Biochemist: The target is a thioredoxin domain-containing protein from Legionellaceae: MRARIFLGFALAFIIFAADAKESQWLTTMIAEHELSAKQRFVQVSNKNGKSFFSTHGFILFYGSLCPHCKRFAPILKGWANRNKAEVLALSLDNQPLPEFPNFLPATTEWINAAFGSNAINYPALFLVNHKTKALYPVGFGSMTESELHNRMESLIAKVKKYENKGRM

The starting design is an 82-residue minibinder: SGPANYEEGRAYNYYNDIAFETLMELGASPRDFASVIMESLSIIKNMLRRGEPLPSKEEFQEMVKEIYAAHRAIVEAAERGQ

Backbone model:
């Protein structure tokens, strides 16, 4: 009995200390990850001359009144245009954004494929392989142009490596 | 459900990258990525909204592996026709 009570008390102390430490280390890890992505930008950009977006495209889930969606839409549209990437804009409220006047409704099928039974977070950006229908979560919430660019450079490299491995 | 704020988006994007790399290392089918990653991120969302401590990279990698294993068990059972 004493050993179990002592261990329970010690675990409670460890939990409190871990809470404070984990919060600080997480902020540091996010910052280092974002810096690393920026540093790889130029190299990956030069290697992506091949038409990756002839076989891949974007799926954007959005709501027309969502402030973060309104902020993100022009950033995504600009990036997609520069990279010749098609964007399938799926409206959760059957209303357009100025950047995506030719939207489609976010059907139950698309919502289930992307989110399953999980809560819908928007704006939500996915990469889709047109042939395999694989969905790769790209990012959530509003991203700056620089953040989107760095995430896409990293993601394209990872997806190419992964899909080429599966072809061999 | 609803829009993610900027701070939540940064956390989601950090854990998204960890989950993606973990699934790549496990050799997961591309069709499993959305389901497993979104379930993993919903746990992060709930922790953030409740003010709970978020997992370390290593703890989250283990969570993703467990979620993937459970997902595979369901898919494999469905393929057998139950």

All structures and outcomes here are computed predictions, not measurements.

In the first round, binder N16 in helix 1 touches target P137 and hydrogen-bonds to its backbone. True or false: N16F strengthens binding.

Structural biologist: False; predicted binding gets weaker. The variant cannot be placed reliably on the target, so its contacts are unknown. Phenylalanine's side chain cannot make that hydrogen bond, which may be the problem. The starting design remains the current lead.

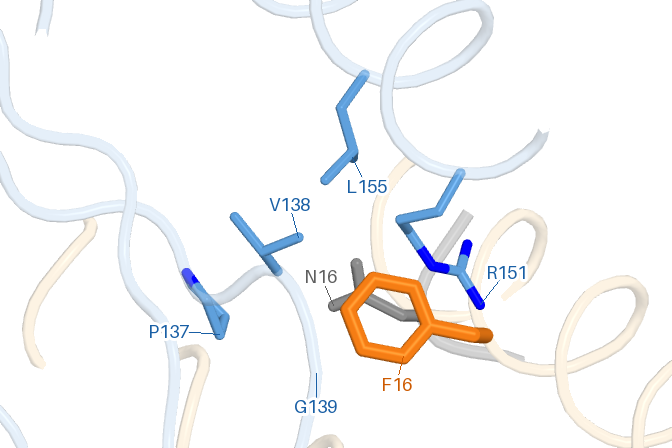
N16F near target P137, V138, G139, R151 and L155, with the old side chain gray, the new one orange and target residues blue. In every panel, a dashed line is a polar contact in that particular model; a bond that most other predictions lack is treated as absent in the text.

Biochemist: Binder I74, in helix 3, has no consistent contact with the target. Does I74A favour or disfavour binding?

Structural biologist: It greatly favours predicted binding, and this variant becomes the current lead. A74 makes no consistent contact either. Elsewhere, binder Y6, D17 and F20 gain contacts with target M143, K158 and Y162 respectively, while hydrogen bonds to target E147 and R151 disappear. A smaller side chain might let the helices settle differently, but the contacts don't directly explain the gain.

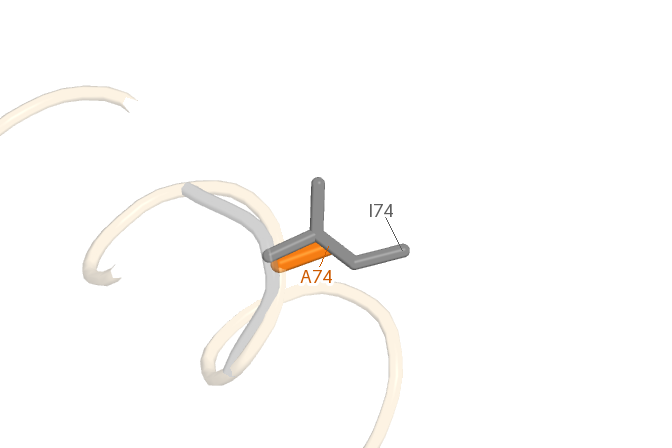
I74A, with no target residue near enough to be drawn.

Biochemist: Binder G2, in the N-terminal loop, has no regular target partner in the current lead. How does G2Y fare by comparison?

Structural biologist: It is predicted to fare worse. Y2 only grazes target H68, and the binder changes position. The loop may need glycine's flexibility, and the ring gains little in exchange.

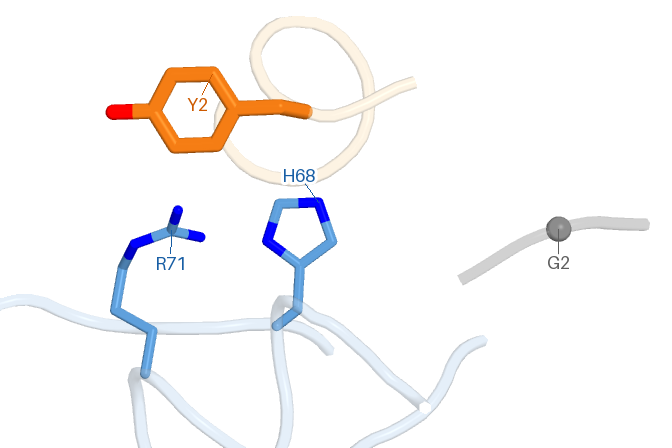
G2Y near target H68 and R71, with the old binder overlaid on the new pose.

Biochemist: Binder Y6, in helix 1, rests against target S142, M143 and T144. Which binds more strongly, Y6E or the current lead?

Structural biologist: The current lead, by a wide predicted margin. E6 finds no lasting partner, and the binder moves, gaining a hydrogen bond to target N118 but losing contact with target M168. A charged glutamate probably cannot replace the ring's broad packing surface.

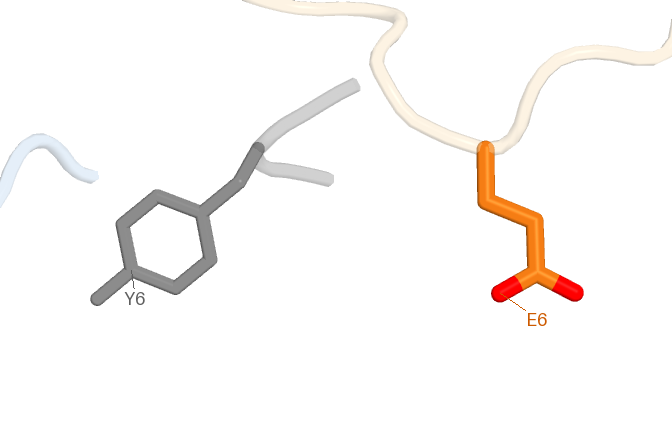
Y6E, with the old binder overlaid on the new pose and no target residue near enough to be drawn.

Biochemist: Binder M38, in helix 2, nestles among target F115, I120, F126, P137 and F140. Is M38I an improvement?

Structural biologist: No, it's predicted to be on par, so methionine stays. I38 keeps those partners and adds target N118, while binder P30 loses target M168. This hydrophobic patch seems to accept either nonpolar shape.

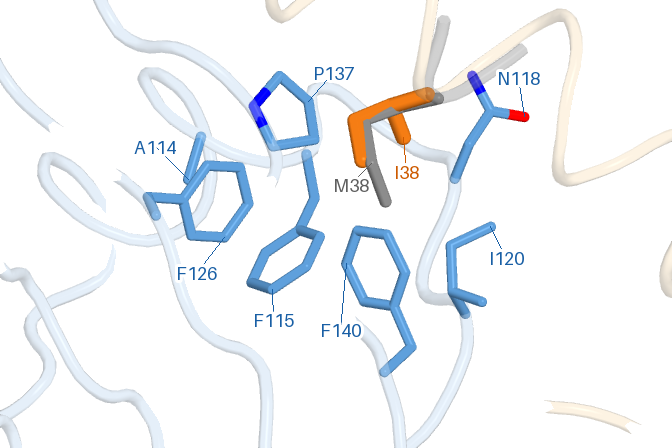
M38I among target F115, N118, I120, F126, P137 and F140.

Biochemist: Binder K45, also in helix 2, touches target I120 and hydrogen-bonds to its backbone. True or false: K45L strengthens binding.

Structural biologist: False; modelled binding gets much weaker. L45 touches target F140 instead, while binder M38 and L41 both lose that ring. Leucine lacks lysine's hydrogen-bonding amine, and it may also disturb its neighbours' packing.

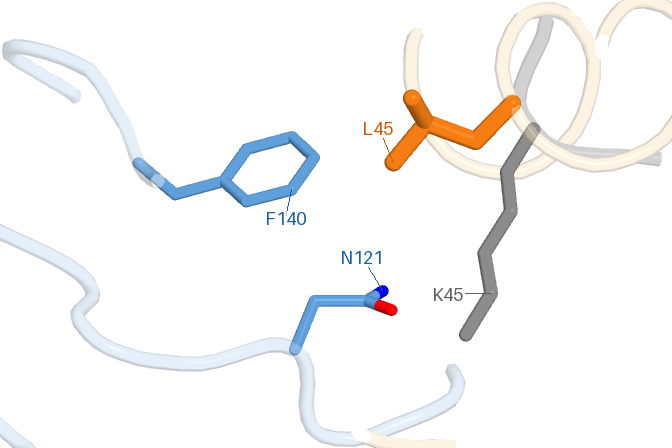
K45L near target N121 and F140, with the old binder overlaid on the new pose.

Biochemist: Binder M24, in helix 1, lies against target K161 and Y162. Comment on whether M24W favours or disfavours binding.

Structural biologist: It strongly disfavours binding in the prediction. W24 keeps only target Y162. The binder repositions, gaining interactions with target N121 and F140, but binder Y6, D17 and F20 lose their packing against target M143, K158 and V159 respectively. The rigid indole is probably too bulky where flexible methionine fits.

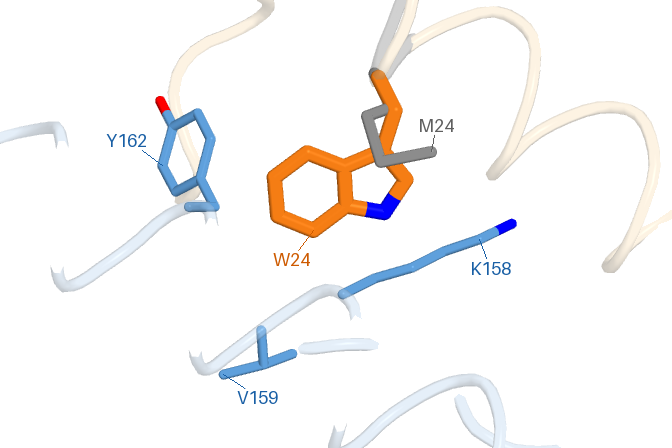
M24W near target K158, V159 and Y162, with the old binder overlaid on the new pose.

Biochemist: Binder Y12, in helix 1, contacts target I120 and F140. How does Y12L fare against the current lead?

Structural biologist: It fares worse, as computed. L12 touches target N121 and F140 in an altered binding position. Binder N13 gains hydrogen bonds, but binder Y6 loses target S142 and M143, and binder D17 loses target K158. Those losses may outweigh the gains.

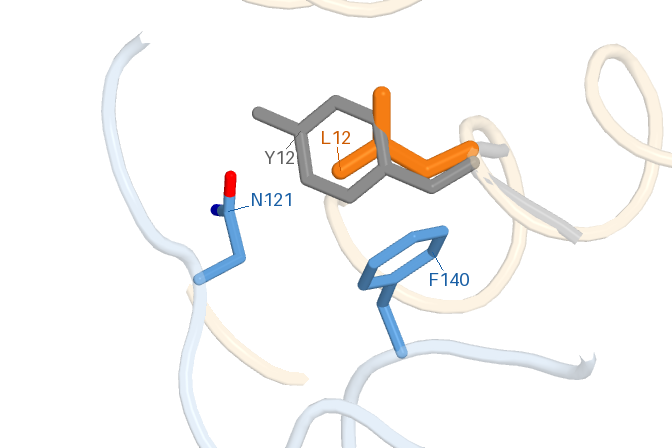
Y12L near target N121 and F140, with the old binder overlaid on the new pose.

Biochemist: Binder A28, in the loop after helix 1, hydrogen-bonds through its backbone to target Y162. How does A28D rank against the current lead?

Structural biologist: The current lead is predicted to bind far more strongly. D28 merely brushes target Y162, the hydrogen bond is gone, and binder F20 loses that tyrosine too. Despite new contacts elsewhere with target E147 and K158, a carboxylate seems poorly suited beside this aromatic ring.

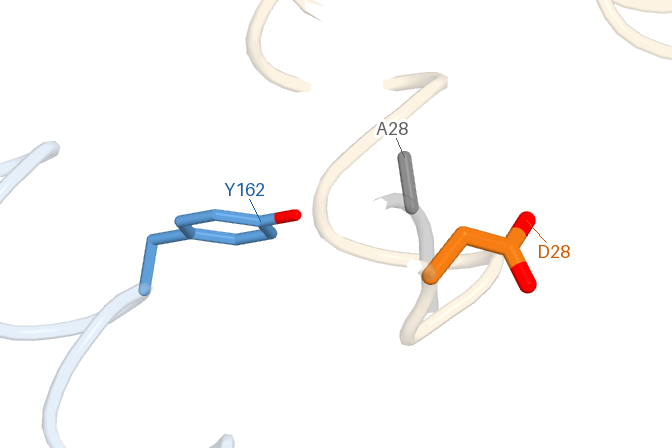
A28D beside target Y162, with the old binder overlaid on the new pose.

Biochemist: Binder A4, in the N-terminal loop, makes no persistent target contact. Is A4L an improvement?

Structural biologist: Yes, a predicted improvement, and the current lead now carries I74A and A4L. L4 lies against target N121, Y122 and F140, and its backbone hydrogen-bonds to that of Y122. The binder resettles, with its S1 and G2 bonding to target I120, while giving up some contacts with target S142, M143 and K158. Leucine probably anchors the loop on the aromatic surface, helping the backbones pair.

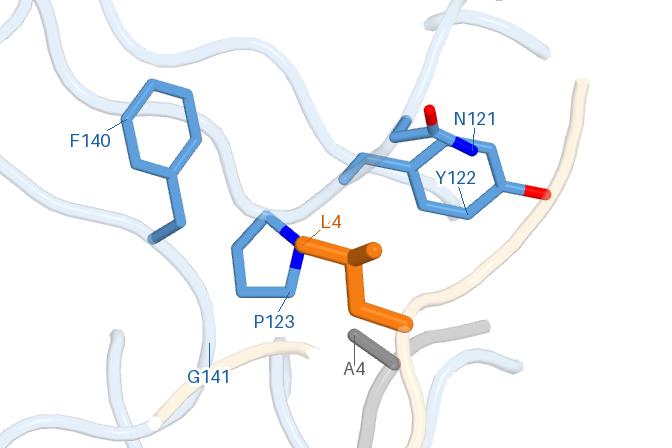
A4L near target N121, Y122, P123 and F140, with the old binder overlaid on the new pose.

Biochemist: Binder A34, in helix 2, sits against target A114 and L135. True or false: A34Q strengthens binding.

Structural biologist: False; binding is expected to get much weaker. Q34 hydrogen-bonds to the backbones of target A113 and A114 but loses L135. The binder is displaced, separating its L4 from target Y122 and its N16 from target F140. The space is probably too tight for glutamine, even with new hydrogen bonds.

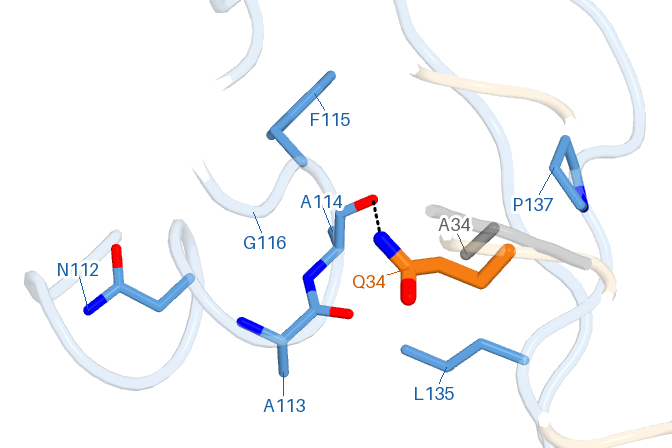
A34Q near target A113, A114, F115, L135 and P137.

Biochemist: With L4 present, binder Y12 hydrogen-bonds to target N121 and touches F140. Does Y12L favour or disfavour binding in this setting?

Structural biologist: It does neither in the prediction, so tyrosine stays. L12 keeps target F140 without the bond to N121, and binder G2 and N13 each lose a backbone hydrogen bond. The same mutation hurts before A4L, so its cost seems to depend on how the surrounding interface sits.

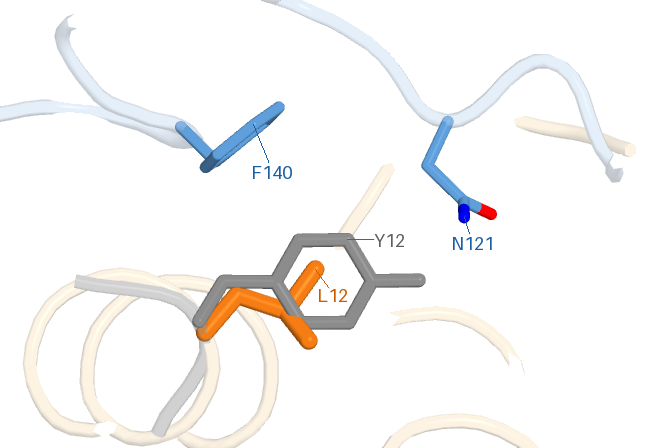
Y12L beside target N121 and F140.

Biochemist: Binder E21, in helix 1, leans on target K158 and forms a salt bridge with it. How does E21D fare?

Structural biologist: About equally, by prediction, and it isn't carried forward. D21 loses the packing but keeps the salt bridge, and the backbone of binder G27 gains a hydrogen bond to target Y162. Side-chain length may matter little while the charge remains.

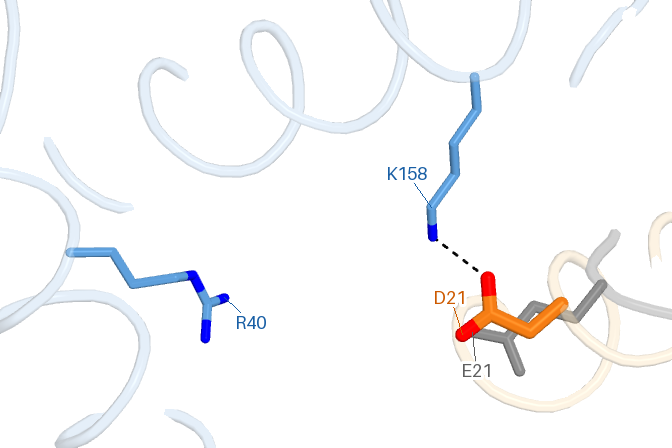
E21D near target R40 and K158.

Biochemist: Binder I37, in helix 2, touches target P137. Rank I37Y against the current lead: which binds more strongly?

Structural biologist: The current lead, with much stronger modelled binding. Y37 still touches target P137, but the binder sits differently. Its N16 loses the hydrogen bond to that proline, and its G2 loses those to target N121 and Y122. The larger ring probably pushes these groups out of alignment.

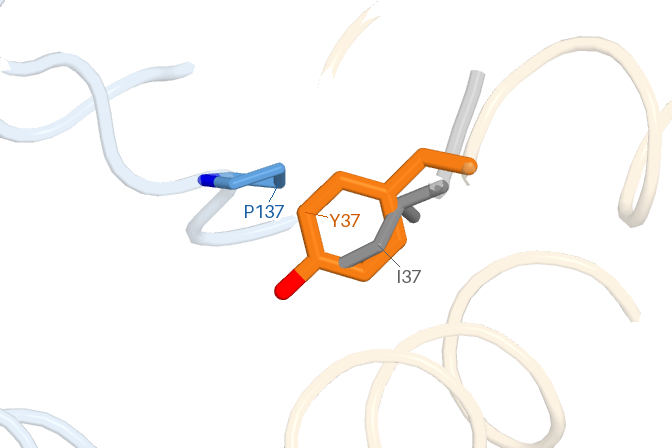
I37Y beside target P137.

Biochemist: The backbone of binder G2 now hydrogen-bonds to target N121 and to the backbones of target I120 and Y122. Is G2L an improvement?

Structural biologist: No, it's a large predicted step backward. L2 only skims those residues, without the hydrogen bonds, and binder S1, L4 and K45 also lose interactions along that stretch. As with G2Y, adding a side chain may restrict the shapes the loop can take.

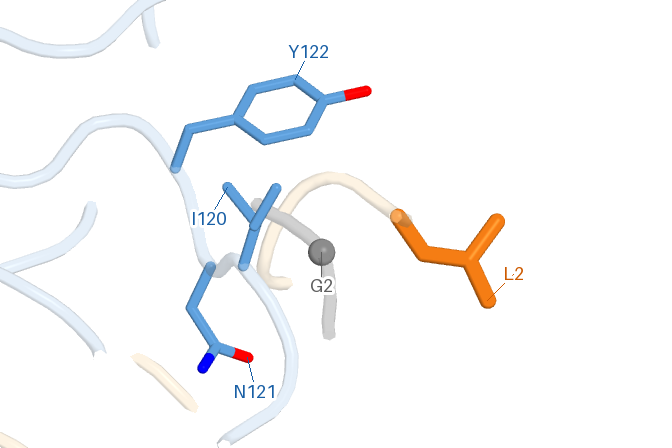
G2L near target I120, N121 and Y122.

Biochemist: Binder S1, at the tip of that loop, touches target I120 and hydrogen-bonds to its backbone. True or false: S1Y strengthens binding.

Structural biologist: False; computed binding gets much weaker. Y1 still touches target I120 but loses the hydrogen bond. Binder G2 loses its bond to target N121, and binder L4 its packing against target Y122. The bulky ring probably disrupts the loop's close fit.

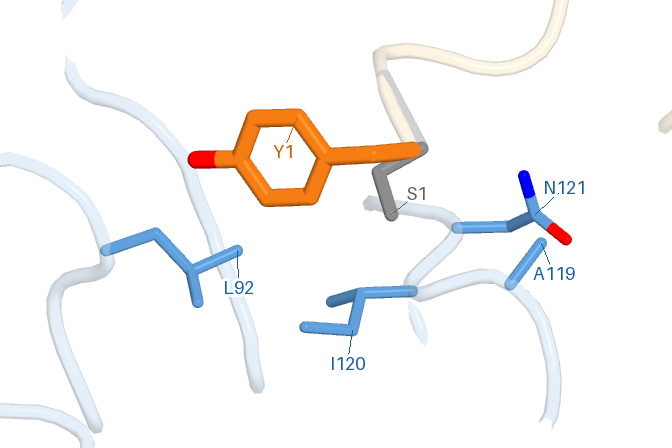
S1Y near target L92, A119, I120 and N121.

Biochemist: Which design ranks best overall?

Structural biologist: The one carrying A4L and I74A, which has a confidently modelled interface and is predicted to bind far better than the starting design: SGPLNYEEGRAYNYYNDIAFETLMELGASPRDFASVIMESLSIIKNMLRRGEPLPSKEEFQEMVKEIYAAHRAAVEAAERGQ

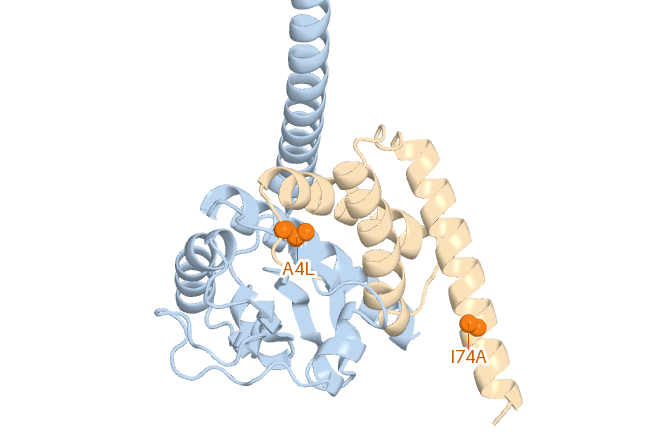
The whole final complex, with the target pale blue, the binder pale orange and the side chains changed by A4L and I74A as orange spheres.

Biochemist: What does this target want from a binder?

Structural biologist: The predictions favour an N-terminal loop paired with the backbone of target I120 to Y122, using small, polar serine at binder position 1, glycine at 2 and a hydrophobic leucine at 4.

Around target P137 and F140, they favour closely fitted nonpolar side chains: binder A34, I37, and methionine or isoleucine at 38. Nearby, binder N16 and K45, which can donate hydrogen bonds, do better than the hydrophobic replacements tried.

At target K158 and Y162, they favour flexible methionine at binder position 24 and small, uncharged alanine at 28, and accept either acidic residue at 21. Tyrosine beats glutamate at binder position 6 and is the safer choice at 12. Away from the interface, alanine is strongly preferred to isoleucine at 74, for reasons the contacts leave open.

The predictions argue against extra bulk at binder positions 1, 2, 24, 34 and 37, negative charge at 6 or 28, and losing the polar groups at 16 or 45.